Side-chain replacements in a minibinder against a Flexivirga DUF541 domain-containing protein

The target is a DUF541 domain-containing protein from Flexivirga, possibly a single domain of it: MAEEQSGVTVVGVGVVRVPTTEAAVRLLVERREPQPGAAMREAAAVVAAALEVLRSAGVPDKDVRTAAVSVSPNKVWADEHEQIQGYDAQQRLHVRVTDLDVLDQLLGGLVDRCGTALQIDDLSLSGEPTAAARSLARRQAIEDAREKASDYAEFTGRTLGRAESVDETPDAQRPLPPPRGRMAMAAAASMPIAQGEDTTTVTVRVHWQFE

The starting minibinder, and first template, is: MKIFSLSKNGYEYELYKTDDGSYYLFIYDDDWDPDSPFDDDDDDYYAIPITEEVEEEAAELFEKLDQ

Folding the sequences together gives this model.
Amino acid sequence: MAEEQSGVTVVGVGVVRVPTTEAAVRLLVERREPQPGAAMREAAAVVAAALEVLRSAGVPDKDVRTAAVSVSPNKVWADEHEQIQGYDAQQRLHVRVTDLDVLDQLLGGLVDRCGTALQIDDLSLSGEPTAAARSLARRQAIEDAREKASDYAEFTGRTLGRAESVDETPDAQRPLPPPRGRMAMAAAASMPIAQGEDTTTVTVRVHWQFE
Amino acid sequence: MKIFSLSKNGYEYELYKTDDGSYYLFIYDDDWDPDSPFDDDDDDYYAIPITEEVEEEAAELFEKLDQ
Repeated sequence: MAEEQSGVTVVGVGVVRVPTTEAAVRLLVERREPQPGAAMREAAAVVAAALEVLRSAGVPDKDVRTAAVSVSPNKVWADEHEQIQGYDAQQRLHVRVTDLDVLDQLLGGLVDRCGTALQIDDLSLSGEPTAAARSLARRQAIEDAREKASDYAEFTGRTLGRAESVDETPDAQRPLPPPRGRMAMAAAASMPIAQGEDTTTVTVRVHWQFE
Repeated sequence: MKIFSLSKNGYEYELYKTDDGSYYLFIYDDDWDPDSPFDDDDDDYYAIPITEEVEEEAAELFEKLDQ
């Protein structure tokens, strides 16, 4: 039987930048006192101070939420038994910041006003790819594949025909590079929060006919 | 174990004590469906906006424990 070569199969990749548009900040307020009520009263005062900072920075009330409030005994082992030395009140705040220009000033204000009673447990920056961005990434992926396939057709003395099949892979996401050790830590501790970029990646496998 | 329950100004406050001696306060608004399953995919499902009233009530509920 004659060998039939019907075309070339290539992988195309499209990458579209998606700028970050908001931050999710998770705060922990913690106070310790000898009694549960006293601990919670002190934590509530810190939360009130934090709310003043957030409001002054323009964070709408609806973008500051609390999920749970707890007060736990601070237990130590002493004199061959468990002893309660006080109670730790904890309240977590979920803050959505849609004006990234104020984020550095806002975080600094929280630390200045609330001191060690408030911790920033998590800061995540995000952007959401639009349907247009996803479509552009697909277009770029197909164009990349076409360019590669055109090269192979030319190098082998053939004429590139139509795309016969397109298979978009489900693993289009790419892992981010790991943060650099001490440099990444130093940057986080001493520099303003910089607006970053996410990407949307589409990977396609395309079989092109030769004519 | 639930210790206190209070309905006030559109919110339901439920204070629990666990076996390890910790206290947890859960706060729901009137529109919250208590029969709805807790959805791990939406961490903000049960979160409510913080108001001065909510914080004051929380502090007062915990202060009852000191009496």

All structures and binding outcomes here come from computational prediction, and none has been measured experimentally.

Step 1. The binder replacements S22L/A47W sharply decrease predicted affinity. In the template, S22 hydrogen-bonds to target S72, and A47 lies against target R65 and A67. The variant cannot be placed reliably on the target. Leucine lacks serine's hydroxyl and tryptophan needs far more room than alanine, so either could be responsible. The template is kept.

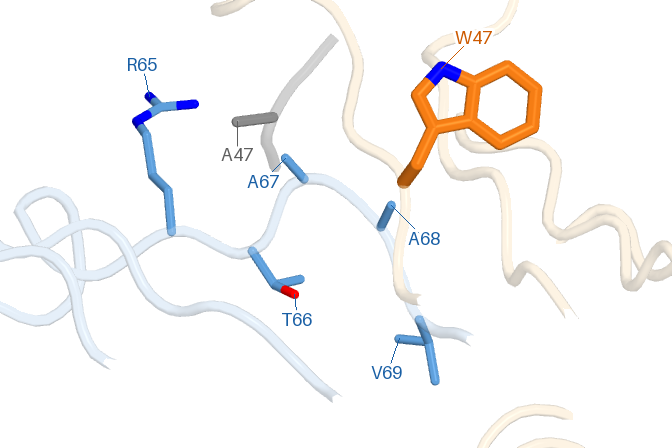
A47W overlaid on the template's pose, with the old side chain gray, the new one orange and target residues R65 to V69 blue. Here and below, any dashes link polar atoms that lie close in one sampled model; the text counts only contacts that most of the models share.

Step 2. With E55W/D66E, the design ranks far lower and is dropped. Template E55 hydrogen-bonds to target Q91, and D66 to the backbone of target G37 and A38. No dependable binding mode emerges for the variant. The indole may crowd its site, or the longer glutamate may overshoot those backbone groups.

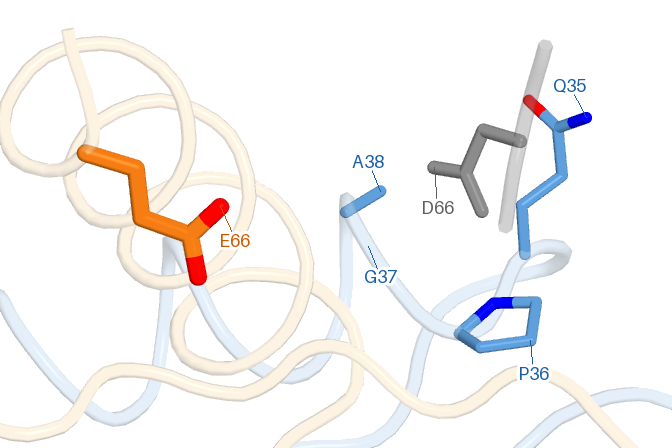
D66E overlaid on the template's pose, beside target Q35 to A38.

Step 3. E60D/L65M is predicted to bind much worse, so the template stays. Binder D60 turns a marginal contact with target R41 into a salt bridge, but M65 only grazes target P36, where leucine sat snugly. Binder Y23 also leaves that proline, and binder F62 leaves target V69. The lost nonpolar contact seems to outweigh both the salt bridge and a new backbone bond from binder I27 to target A67.

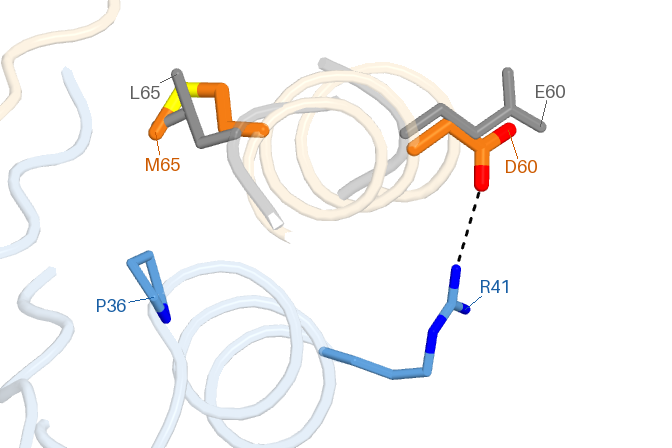
E60D/L65M near target P36 and R41, with the old binder overlaid on the new pose.

Step 4. G21L/A58H is expected to give a far weaker binder and is set aside. Template G21 brushes target V71 and P73, while A58 just reaches target M40. Both replacements add bulk and histidine adds polarity, but the variant's placement is too uncertain to show what matters.

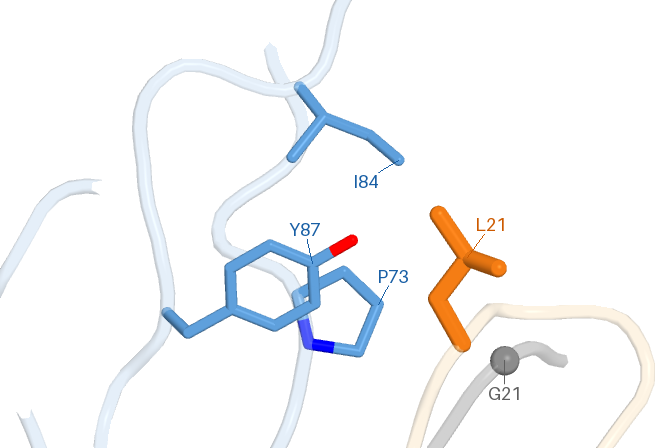
G21L overlaid on the template's pose, with target P73, I84 and Y87.

Step 5. Predicted affinity decreases with I48G/A59Q, and the template stands. Binder Q59 rests against target R41 as alanine did, but G48 loses the backbone hydrogen bond to target T66. Contacts from binder Y23, P49 and E56 to target P36, R65 and R41, respectively, also disappear. Glycine's flexibility may loosen the backbone pairing, though the glutamine could contribute to the decline.

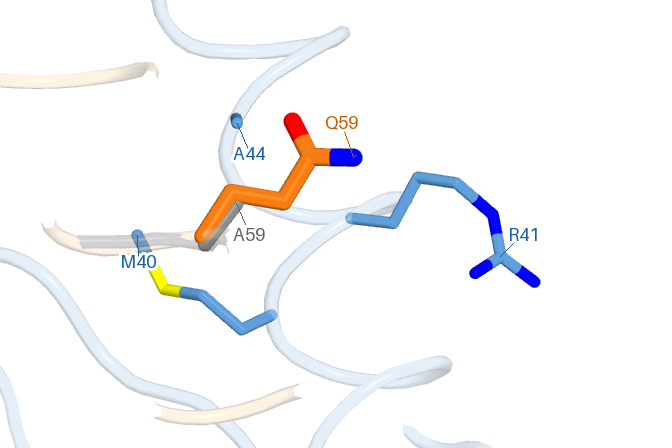
A59Q near target M40, R41 and A44, with the old binder overlaid on the new pose.

Step 6. Y46W/D66N ranks far below the template and is discarded. Binder Y46 originally skims target T66 and A67, while binder D66 bonds to the backbone at the start of a target helix, a setting that generally favors negative charge. With no trustworthy pose for the variant, removal of that charge and tryptophan's bulk both remain possible causes.

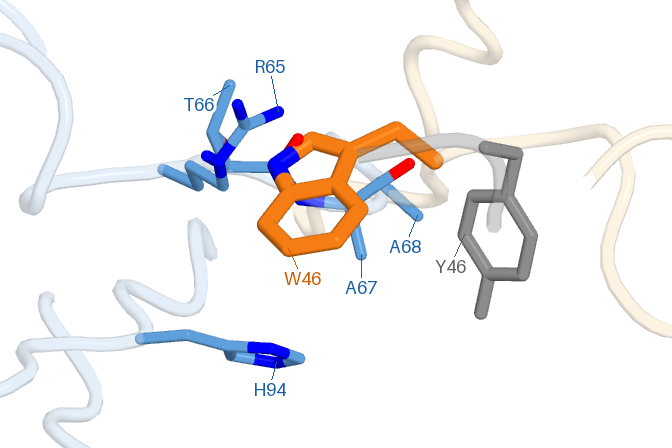
Y46W overlaid on the template's pose, with target R65 to A68 and H94.

Step 7. After Y24F/E55D/F62E, the design is predicted to bind far worse and is not kept. In the template, Y24 meets target S70, E55 reaches target Q91, and F62 nestles among target M40, V69 and V71. The variant's position is unresolved. Burying a carboxylate in that hydrophobic patch is probably costly, although the other replacements may share the blame.

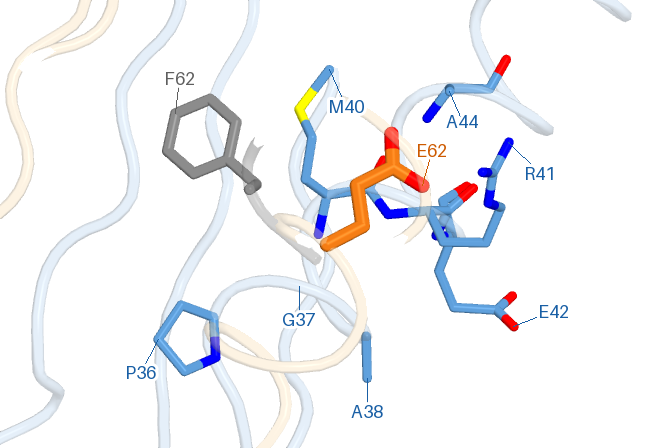
F62E overlaid on the template's pose, with target residues including G37, M40 and R41.

Step 8. I48L/E63M ranks lower, leaving the template unchanged. Binder L48 preserves the backbone bond to target T66. Binder M63 lies against target G37 and R41 but cannot form glutamate's salt bridge, and binder E56 loses its bridge to the same arginine. New contacts from binder Y46 to target R65 and H94 apparently do not compensate.

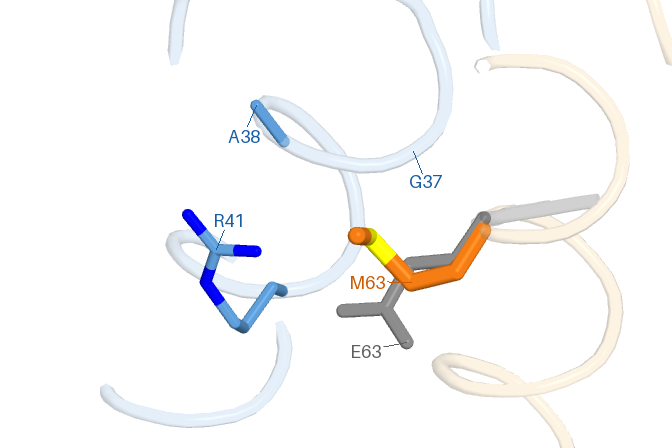
E63M beside target G37, A38 and R41.

Step 9. A large decrease in predicted affinity follows D20M/E55A, which is rejected. Template D20 bonds to target K75 through its backbone, which methionine could in principle also do, whereas alanine has no polar group to offer target Q91. That casts suspicion on E55A, but there is no credible model of the complex to support it.

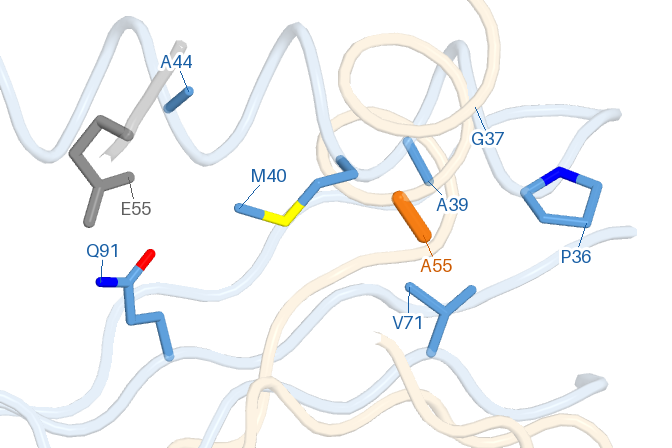
E55A overlaid on the template's pose, with target residues including M40, A44 and Q91.

Step 10. D43S/Y45N/Y46N is predicted to bind better and becomes the template. Binder residue 43 gives up a faint contact with target H94, residue 45 has no lasting contact before or after, and N46 only skims target T66, much as tyrosine did. These contacts do not explain the gain. Small, neutral polar side chains may simply suit this acidic binder loop.

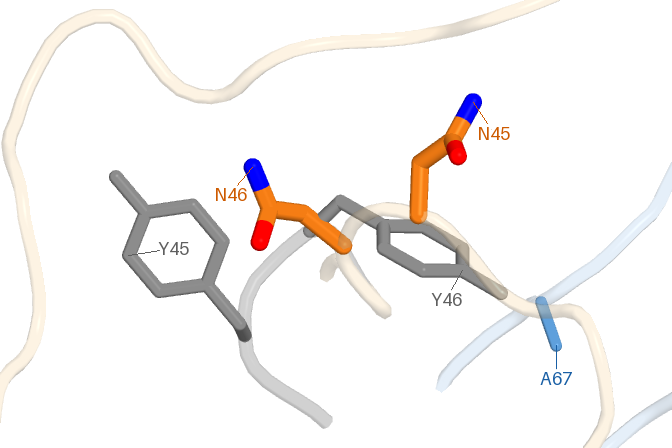
Y45N/Y46N beside target A67.

Step 11. With A47N/I50F, predicted affinity increases, and both replacements are carried forward. Binder N47 keeps the backbone bond to target R65 and adds a side-chain hydrogen bond to it. Binder F50 retains isoleucine's contacts with target L51 and V64, and leans on target V47 in place of T66. Binder N45 also pairs with the backbone of target A67. The added polar bonds and the ring's fit against a hydrophobic patch may both help.

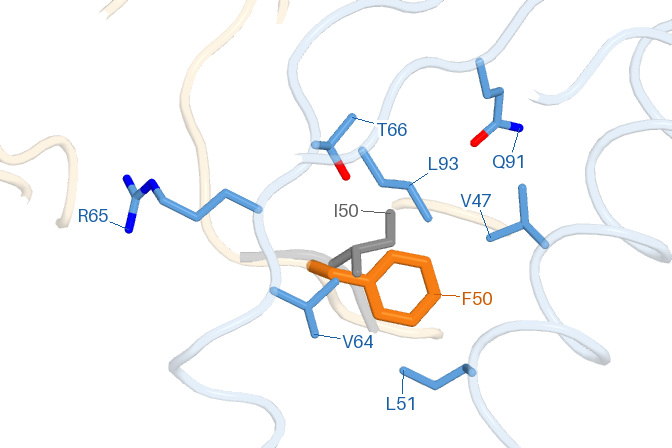
I50F among target residues including V47, L51, V64 and T66.

Step 12. A59S/L65R is expected to be a much weaker binder and is not adopted. Binder S59, like alanine, hardly reaches target M40 and R41, and R65 of the binder takes over leucine's contact with target P36. However, the whole binder shifts, separating its L25 from target V69 and breaking the salt bridge from its D41 to target R26. Added polarity on this helix may disturb how it seats.

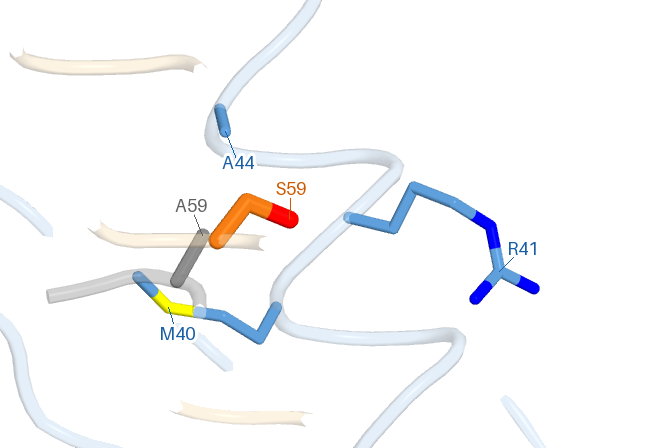
A59S beside target M40, R41 and A44.

Step 13. The S43I/N47K variant ranks much lower, so the template holds. Binder I43 loses serine's slight contact with target R92. Binder K47 forfeits asparagine's hydrogen bonds to target R65 and brings a like charge near that arginine. Bonds from binder D44 to target H94 and from binder N45 to target A67 vanish too, suggesting an unsettled loop despite broader contact at binder F50.

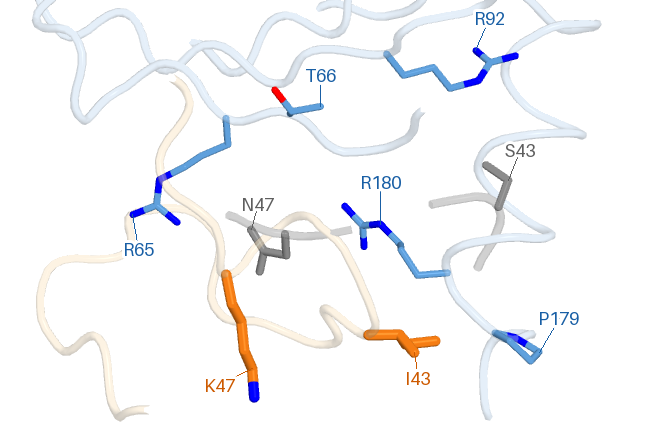
S43I/N47K with target residues including R65, T66 and R92.

Step 14. A58I/A59V is expected to make a stronger binder and becomes the template. Where A58 had no stable contact, binder I58 now fits against target M40 and V69. Binder V59 presses on target M40 and R41, which alanine merely grazed. The branched hydrophobic side chains plausibly fill space between the binder and target helices, though their contributions cannot be separated.

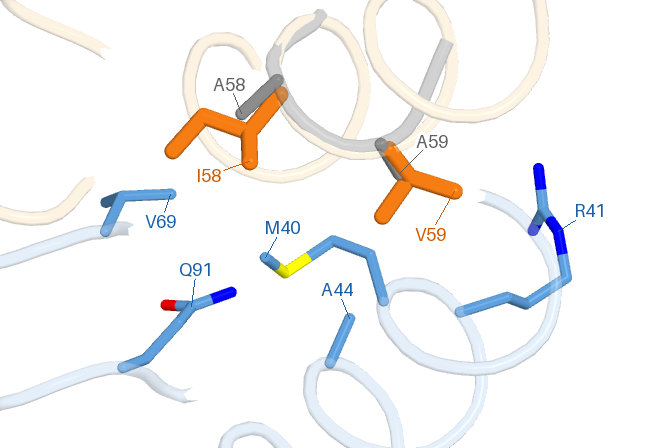
A58I/A59V near target M40, R41 and V69, with the old binder overlaid on the new pose.

Step 15. S22T/S43P leaves predicted affinity about the same, and the template is retained. Binder T22 stays against target S72 without serine's hydrogen bond, and P43 loses light contact with target R26 and R92. Binder D41 and D44 lose their salt bridges to target R26, while binder N46 gains a bond to the backbone of target A67. Those bridges may count for little, or their loss may be offset.

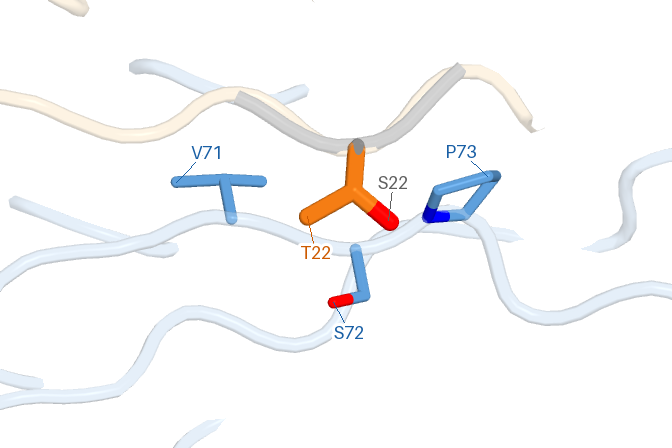
S22T beside target V71, S72 and P73.

Step 16. S22T/S43P/I48V ranks about level with the template and does not displace it. Binder T22 and P43 behave as in the previous step, and V48 maintains the backbone bond to target T66. Adding I48V thus makes little difference, perhaps because valine, like isoleucine, is beta-branched and favors an extended backbone.

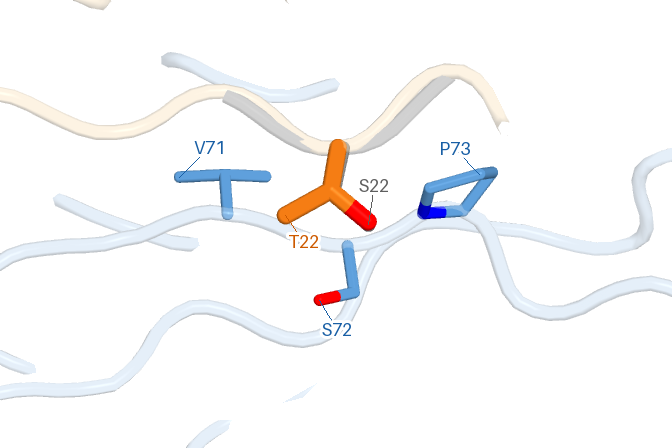
S22T in this variant, with target V71 to P73.

Step 17. S22T/I48V/E55Q is predicted to bind about as well as the template, which stays. Here binder T22 keeps the hydrogen bond to target S72, and V48 still pairs with target T66. Binder Q55 reproduces glutamate's contact with target A44 and its bond to target Q91, suggesting that reach and hydrogen bonding matter more than charge there.

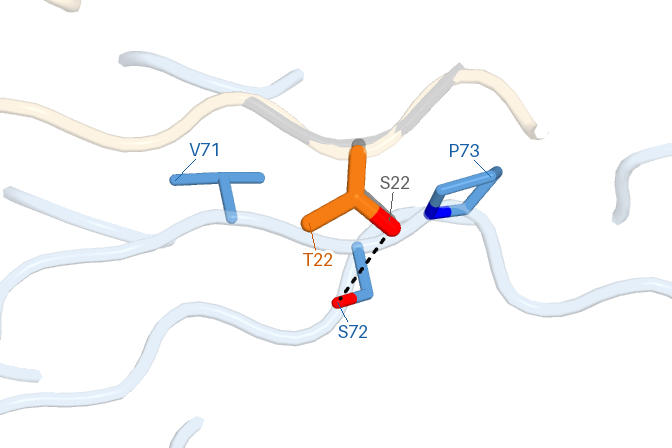
S22T shown with target V71, S72 and P73.

The best design is the template from step 14, which carries D43S/Y45N/Y46N/A47N/I50F/A58I/A59V. It ranks far higher than the start, and its interface is predicted with confidence.

Its sequence is: MKIFSLSKNGYEYELYKTDDGSYYLFIYDDDWDPDSPFDDDDSDNNNIPFTEEVEEEIVELFEKLDQ

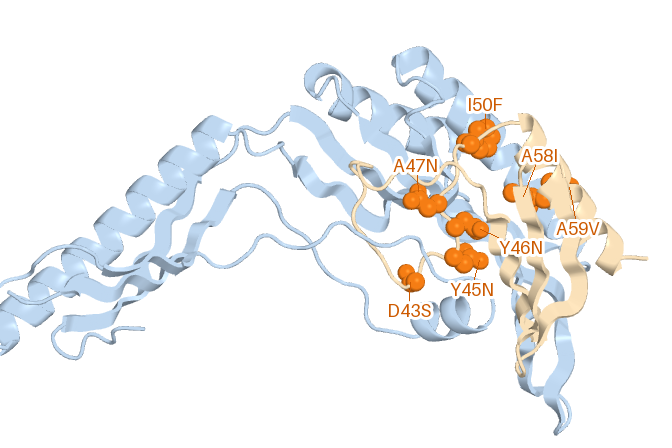
The final complex, with the target pale blue, the binder pale orange and side chains that differ from the start as orange spheres.

Against this target, the predictions favor backbone pairing along the target strand from V64 to V71, supplied by binder Y23, L25 and the loop from N45 to F50. Hydrophobic side chains flank that pairing: binder F50 against target V47, L51 and V64, binder I58, V59 and F62 around target M40, and binder L65 on target P36. Binder position 48 accepts isoleucine or valine.

The favored polar groups on the binder are serine or threonine at 22 for target S72, asparagine at 47 for target R65, glutamate or glutamine at 55 for target Q91, and aspartate at 66 for the backbone of target G37 and A38. The best design also keeps glutamates at 56 and 63 for target R41, and has asparagines in place of the tyrosines at 45 and 46.

Because replacements came in groups, what to avoid is tentative. On the binder, the predictions disfavor tryptophan at 46 or 47, lysine at 47, glycine or leucine at 48, shorter or bulkier side chains at 55, polar or charged ones at 58, 59 and 62, and giving up E63, L65 or D66.